Interviewer: The binder covers a mostly looped surface, part hydrophobic and part charged, on the killer toxin Kp4 domain-containing protein of Emmonsia crescens.

The target is: MKLSVVLPLVFALFAASENANRNCWGDGKCQQHGCQLEVLKKKIYGKKGGLFKIWKEGTELACCGDGEERLCAYTEKDMSMTDVTGALVNLLELGCRRCGQYDGLIIKA

The starting nanobody is: QVQLQESGGGLVQAGGSLRLSCAASGRTSGINAMGWFRKAPGKEREFVAAIIRSSGSIYYADSVKGRFAFSRDNAKNTVYLQMNSLKPEDTAVYYCVAKASYYDRYGKRKIKLYWGQGTQVTVSS

This is the structural model for those sequences.
Amino acid sequence: MKLSVVLPLVFALFAASENANRNCWGDGKCQQHGCQLEVLKKKIYGKKGGLFKIWKEGTELACCGDGEERLCAYTEKDMSMTDVTGALVNLLELGCRRCGQYDGLIIKA
Amino acid sequence: QVQLQESGGGLVQAGGSLRLSCAASGRTSGINAMGWFRKAPGKEREFVAAIIRSSGSIYYADSVKGRFAFSRDNAKNTVYLQMNSLKPEDTAVYYCVAKASYYDRYGKRKIKLYWGQGTQVTVSS
């Protein structure tokens, strides 16, 4: 097995899994115990609106937890309900537990 | 801009059928979903049926499932709602809706809903 073949594959996977629009980044509050992304996702899934609901840029979608445990979701662009739910699934698949962002959906503590 | 034109409404006896049509024109390439809503006097506007353009997946409200059939003709940018076994509670103005995405001059995605003018469906006892 040649080293050059392994290195290109590893770099491609690393580049595909992280970028400025798709990450689990956040401030120090994101590293503390508190409301988890999975709980926030369930709360957002409970909202009404269906396939034609549009969340305008700058919307606070939902929050869970109190005080230092608080976790909230925001939009940085117009997003449909399917855009939001898809981004939440992708954040969890990326390995995010609390904070992160995915194509316009922002989760912060 | 997207323009939606509904047709096919009218008066029908209970148990009867109607077929609604909605033709889309204008900048239709950005349309991600099309569907139908209805508004009856004294009630909130309610979802009836929709199709997701990319997957072809079709969704129905529970109240119409099994009685209404959604279809599309992509060549004509037209969707249809076949309404069978009609009941008096189906009486409403039916609106076609399209969800479309566009990118502005800064590359930021915008999402807009476009609504038709509505077509009256009246189901008599």

How do they meet?

Designer: All structures and binding effects here are predictions, not measurements. Numbering runs sequentially along each chain, without an antibody scheme. The binder surrounds target Leu51 and Phe52, while its CDR3 loop reaches target Glu57, Asp78 and Asp83.

Interviewer: Take aspartate in place of binder Arg109 and asparagine in place of Lys110. Arg109 pairs with target Asp83 near Lys77; Lys110 pairs with target Glu57 and touches Asp78.

Designer: That mutant is less likely to bind, by the model. No reliable pose emerges, perhaps because both salt bridges are forfeited.

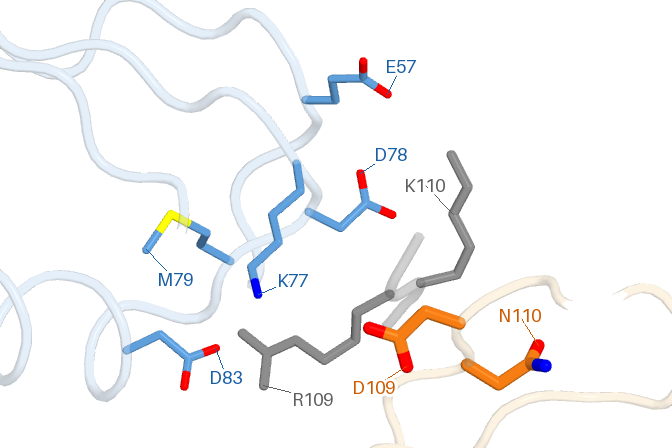
Aspartate 109 and asparagine 110 near target Glu57 and Asp83, with old side chains gray, new ones orange and target residues blue. Only one of the repeated predictions is pictured each time, with dashes for its possible hydrogen bonds; the text goes by what most predictions agree on, which may be fewer bonds.

Interviewer: And glutamate in place of Lys112, which grazes target Ile54?

Designer: It is expected to help, and becomes the running best. Glu112 forms a salt bridge with target Lys56, apparently outweighing repulsion from nearby Asp78.

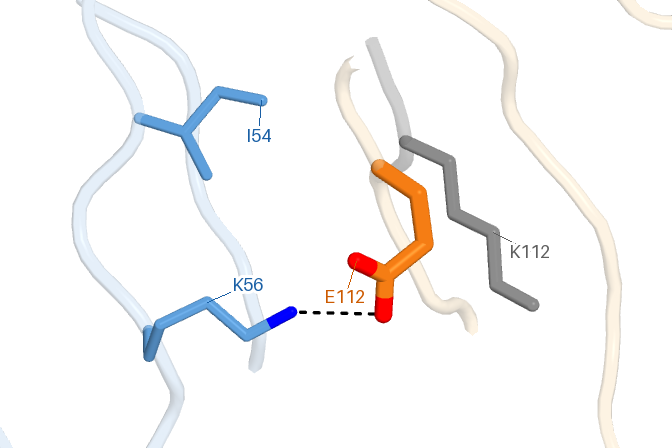
Glutamate in place of Lys112, with target Ile54 and Lys56.

Interviewer: Glycine in place of Ala33, which rests against target Phe52?

Designer: Binding is far less likely, by the model, and the pose is uncertain. Losing the methyl group may leave Phe52 poorly enclosed.

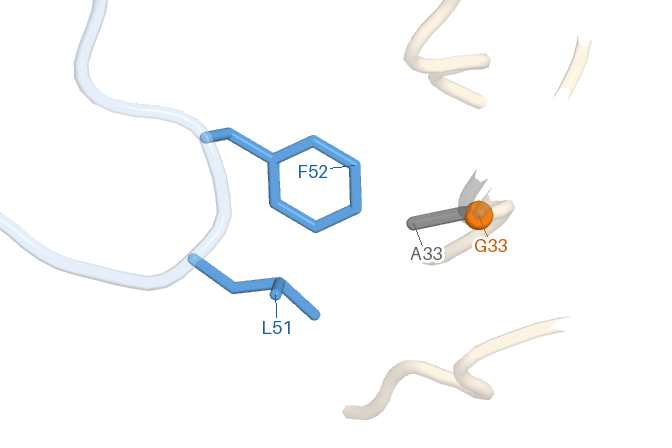
Glycine in place of Ala33, overlaid on the earlier pose beside target Phe52.

Interviewer: What about threonine in place of Ala50, also against target Phe52, and glycine in place of Lys110, partner to target Glu57?

Designer: They are expected to hurt badly, leaving no dependable placement. Crowding or the missing charge could be responsible.

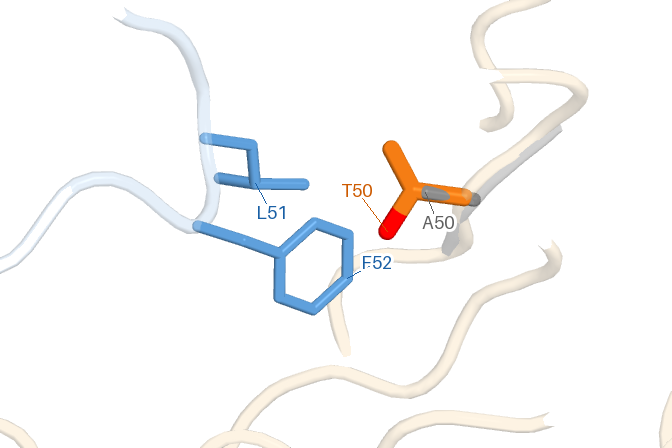
Threonine in place of Ala50, overlaid on the earlier pose beside target Phe52.

Interviewer: Arginine in place of binder Ile52 and proline in place of Lys108? The originals contact target Leu51 and Glu57, respectively.

Designer: By the model, this mutant is much less likely to bind. Its pose is unresolved, possibly because charge enters a hydrophobic contact while a salt bridge disappears.

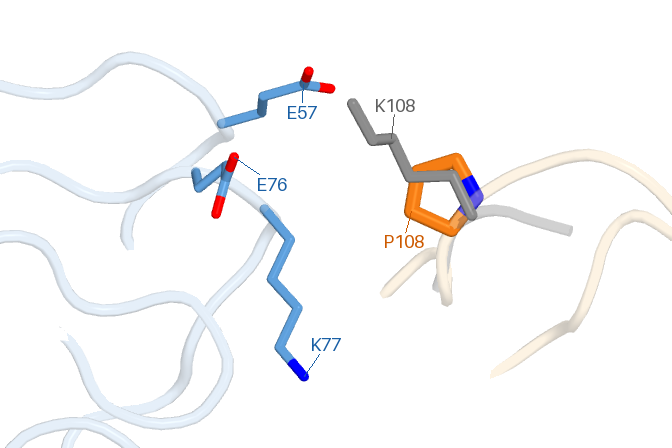
Proline in place of Lys108, with target Glu57, Glu76 and Lys77.

Interviewer: Alanine in place of Gly35, which brushes target Phe52, and proline in place of Arg109, paired with target Asp83?

Designer: The pair is expected to hurt greatly, with no convincing complex. Alanine may lack room, or proline may distort the loop.

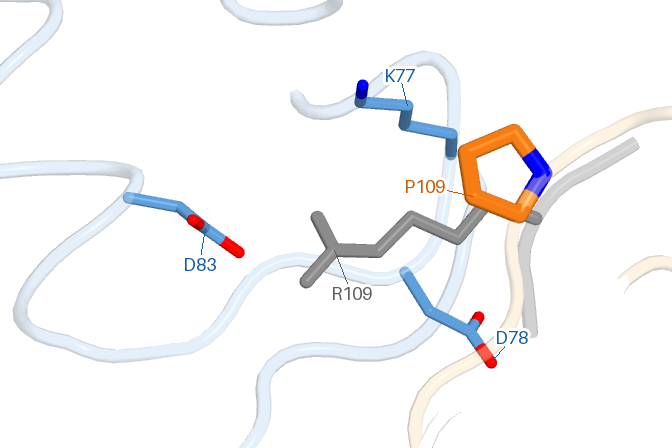
Proline in place of Arg109, overlaid on the earlier pose near target Asp78 and Asp83.

Interviewer: Valine in place of Ala33, against target Phe52, and arginine in place of Lys110, paired with target Glu57?

Designer: This mutant is more likely to bind, by the model, and becomes the running best. Val33 keeps its contact, while Arg110 bridges both Glu57 and Asp78. Binder Phe47, Tyr59 and Ile111 gain contacts with target Phe52, Leu51 and Ser80, respectively. Fuller packing and arginine's broader charged group may both contribute.

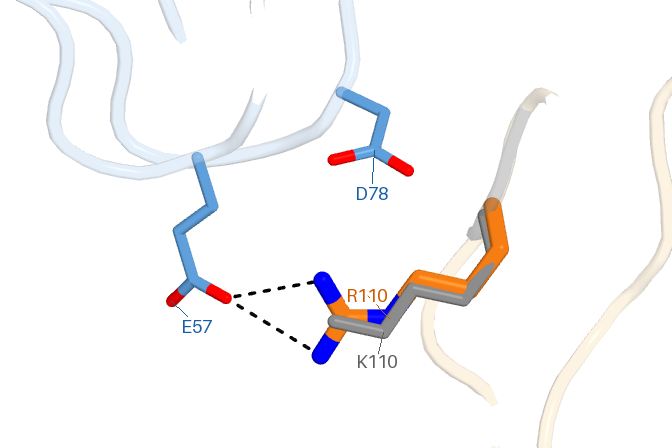
Arginine in place of Lys110, with target Glu57 and Asp78.

Interviewer: Isoleucine in place of Met34, which hardly reaches target Phe52?

Designer: Predicted binding is essentially unchanged, so methionine stays. Binder Phe47 picks up target Leu51, but Ile34 remains peripheral, which may explain the indifference.

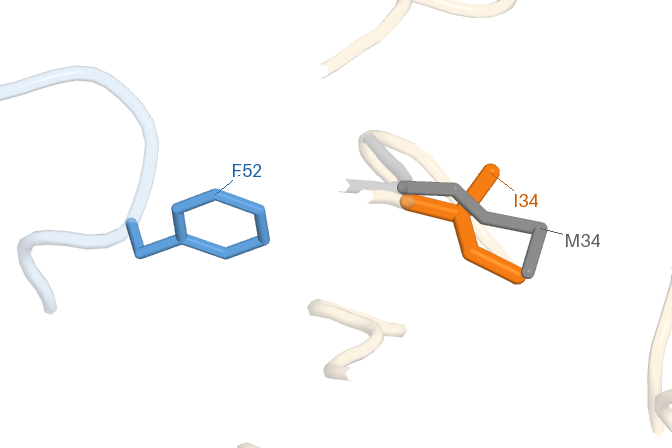
Isoleucine in place of Met34, with target Phe52.

Interviewer: Tryptophan in place of Tyr59, against target Leu51, and glutamine in place of Glu112, paired with target Lys56?

Designer: Together they are expected to hurt severely. Trp59 still meets Leu51, but Gln112 only skims target Ile54. The lost salt bridge is a plausible cause, though tryptophan's bulk could matter too.

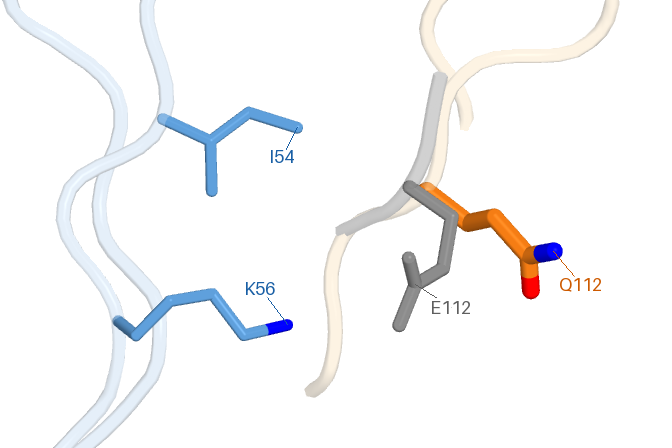
Glutamine in place of Glu112, with target Ile54 and Lys56.

Interviewer: Tyrosine in place of Arg109, the partner of target Asp83?

Designer: The model makes binding less likely. Tyr109 touches target Lys77 and hydrogen-bonds to Asp83. However, binder Lys99 shifts from target Leu51 and Ile54 to Ser80, and binder Phe47 loses Phe52, suggesting a disturbed hydrophobic patch.

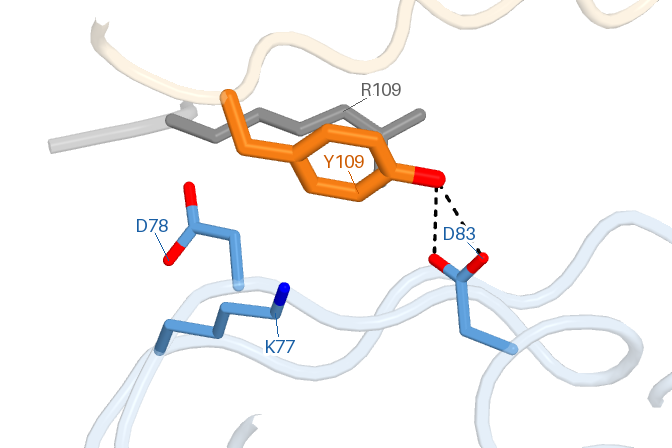
Tyrosine in place of Arg109, with target Lys77 and Asp83.

Interviewer: Suppose that mutation comes with isoleucine in place of Met34, at the fringe of target Phe52?

Designer: That is also expected to hurt. The same contacts are lost, and Ile34 seems too marginal to compensate.

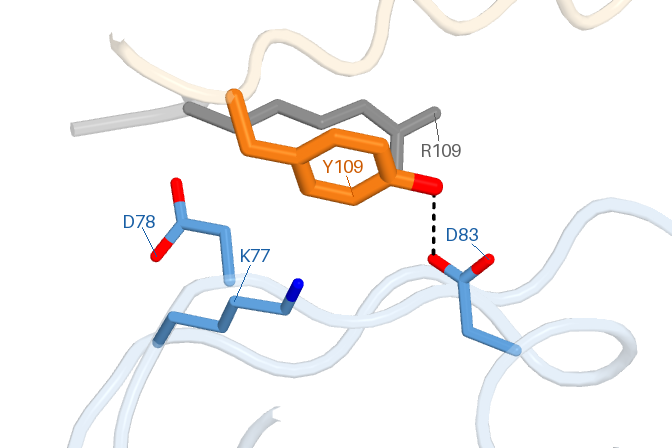
Tyrosine in place of Arg109 in the double mutant, with target Lys77 and Asp83.

Interviewer: Phenylalanine in place of Tyr102, which has no lasting target contact?

Designer: Binding is about as likely, by the model, and the running best stands. Binder Lys108 and Arg109 gain some packing, but Phe102 stays unengaged, so the hydroxyl looks dispensable here.

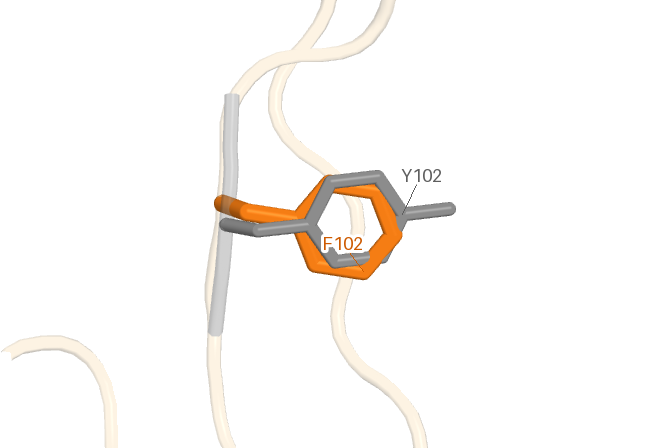
Phenylalanine in place of Tyr102, with no target residue close enough to draw.

Interviewer: Leucine in place of Tyr59, against target Leu51, and isoleucine in place of Arg109, paired with target Asp83?

Designer: This mutant is predicted to be less likely to bind. Leu59 scarcely reaches Leu51, Ile109 leans on target Lys77, and binder Ile111 loses target Ser80. Thinner packing may be the cost.

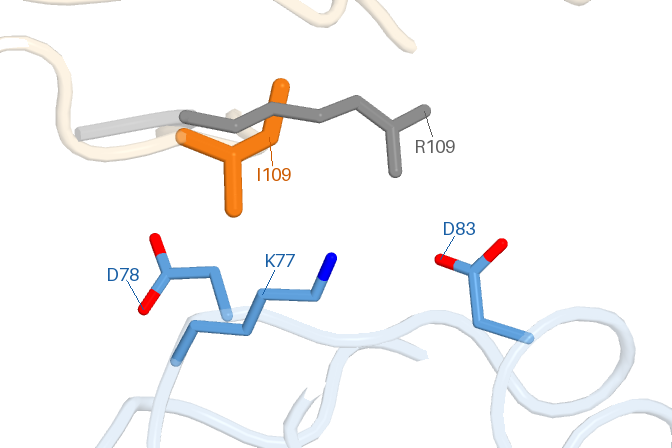
Isoleucine in place of Arg109, with target Lys77 and Asp83.

Interviewer: At those same contacts, phenylalanine in place of Tyr59 and glycine in place of Arg109?

Designer: These are expected to help, and both enter the running best. Phe59 keeps a ring against target Leu51, while Gly109 hydrogen-bonds to target Asp78, backbone to backbone. Binder Lys108 gains packing with target Glu57 and Lys77, plus a hydrogen bond to Glu76's backbone. Glycine may let the loop settle closer, though the two mutations' effects cannot be separated.

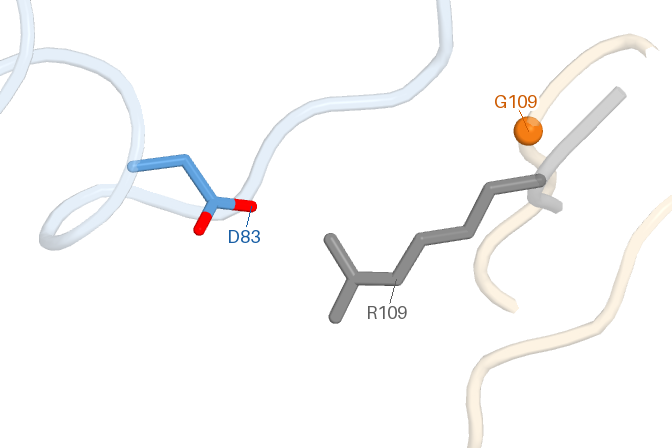
Glycine in place of Arg109, with target Asp83.

Interviewer: Aspartate in place of Gly109, bonded to target Asp78, and tyrosine in place of Arg110, which bridges target Glu57 and Asp78?

Designer: Binding becomes far less likely, by the model, with no trustworthy pose. Adding negative charge and removing positive charge probably suits this acidic patch poorly.

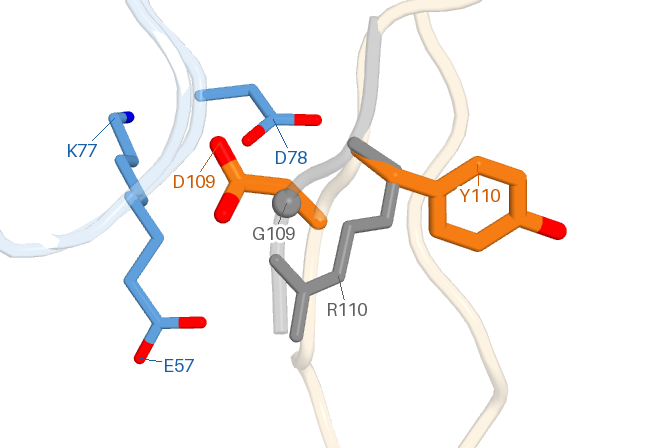
Aspartate 109 and tyrosine 110, overlaid on the earlier pose near target Glu57 and Asp78.

Interviewer: Arginine in place of Lys99 and tyrosine in place of Gly109? Lys99 hydrogen-bonds to target Leu51's backbone and touches Phe52 and Ile54; Gly109 holds target Asp78.

Designer: Little change is expected, so neither is kept. Arg99 retains Leu51 and Phe52, and Tyr109 meets target Lys77. Binder Val33 gains target Leu51 while binder Lys108 loses contacts, perhaps an even trade.

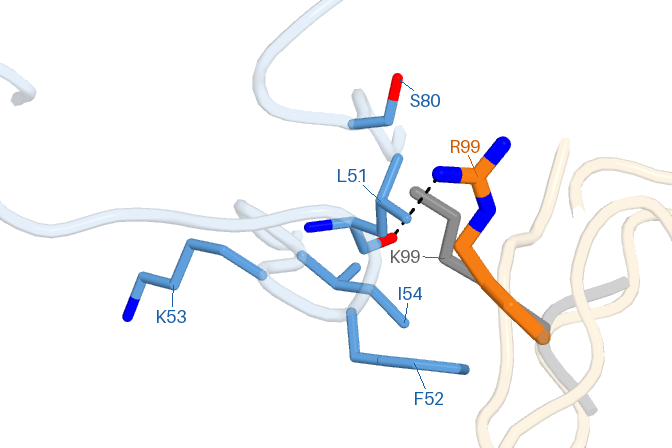
Arginine in place of Lys99, with target Leu51, Phe52 and Ile54.

Interviewer: And only tyrosine in place of Gly109, at that backbone bond?

Designer: Alone, it is expected to hurt greatly. Tyr109 meets target Lys77 and Asp83, but binder Lys99 again abandons Leu51 and Ile54, and binder Phe47 loses Phe52. Arg99 apparently offsets this tyrosine, perhaps by reaching far enough to hold Leu51.

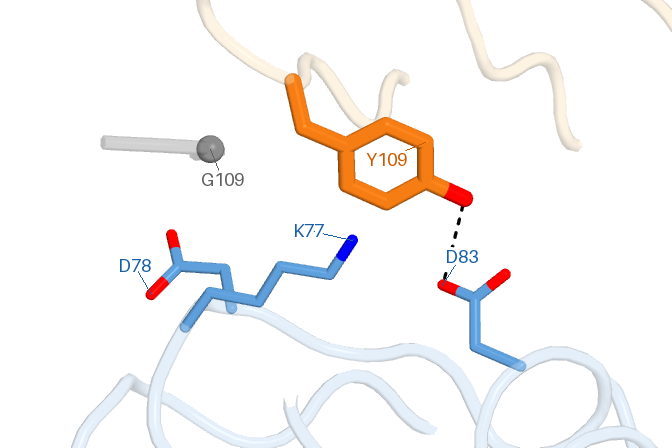
Tyrosine in place of Gly109, with target Lys77, Asp78 and Asp83.

Interviewer: Aspartate in place of Gly35, just touching target Phe52, and threonine in place of Phe59, against target Leu51?

Designer: By the model, that mutant is far less likely to bind, and its placement is unclear. A buried charge or the missing ring could explain it.

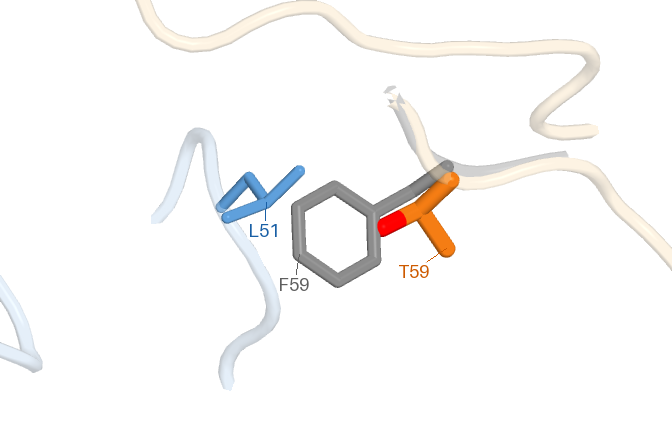
Threonine in place of Phe59, overlaid on the earlier pose beside target Leu51.

Interviewer: Arginine in place of Lys99, which contacts target Leu51, Phe52 and Ile54, with phenylalanine in place of the unengaged Tyr102?

Designer: The combination is expected to hurt badly. Arg99 holds Leu51 and Phe52 but not Ile54, Phe102 stays unengaged, and binder Lys108 loses target Lys77. These modest shifts do not explain so large a drop.

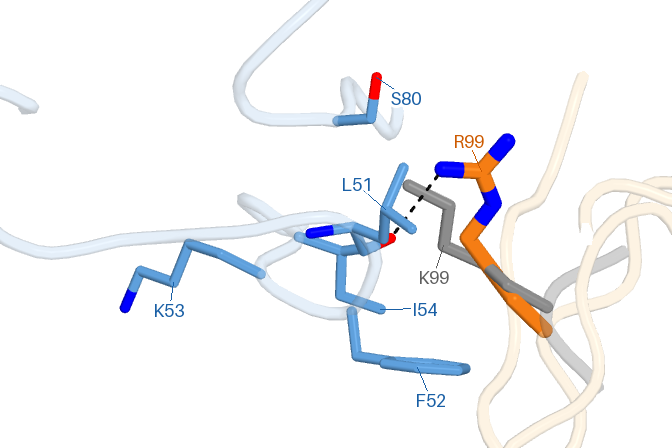
Arginine in place of Lys99, near target Leu51, Phe52 and Ile54.

Interviewer: Which design is best overall?

Designer: The one carrying Val33, Phe59, Gly109, Arg110 and Glu112. By the model, it is far more likely to bind than the start, with moderate confidence in its interface.

Its sequence is: QVQLQESGGGLVQAGGSLRLSCAASGRTSGINVMGWFRKAPGKEREFVAAIIRSSGSIFYADSVKGRFAFSRDNAKNTVYLQMNSLKPEDTAVYYCVAKASYYDRYGKGRIELYWGQGTQVTVSS

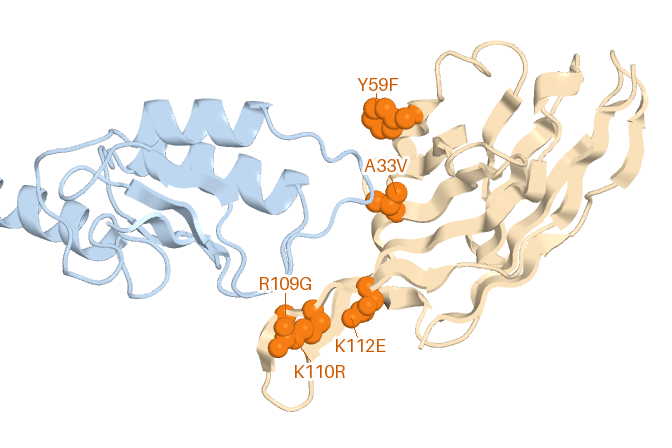
The final complex, target pale blue and binder pale orange, with changed side chains as orange spheres.

Interviewer: What does this target want from a binder?

Designer: The predictions favor a snug hydrophobic pocket for target Phe52, lined by binder Val33, Phe37, Phe47, Ala50, Val97 and Leu113. Binder Ile52 and an aromatic Phe59 cover target Leu51, while binder Lys99 holds its backbone.

Along CDR3, they favor positive Lys108 and Arg110 facing the target's Glu57 and Asp78 patch, and negative Glu112 facing target Lys56, the only gain traced to a single mutation. Binder Gly109 and Ile111 supply backbone hydrogen bonds, with the isoleucine also nestling against target Ile54 and Met79.

They disfavor glycine at binder position 33, and tyrosine at 109 alongside Lys99. Judging only from paired mutations, they also discourage polar or charged additions around the hydrophobic patch, proline at 108 or 109, and removing the loop's complementary charges at 108, 110 and 112.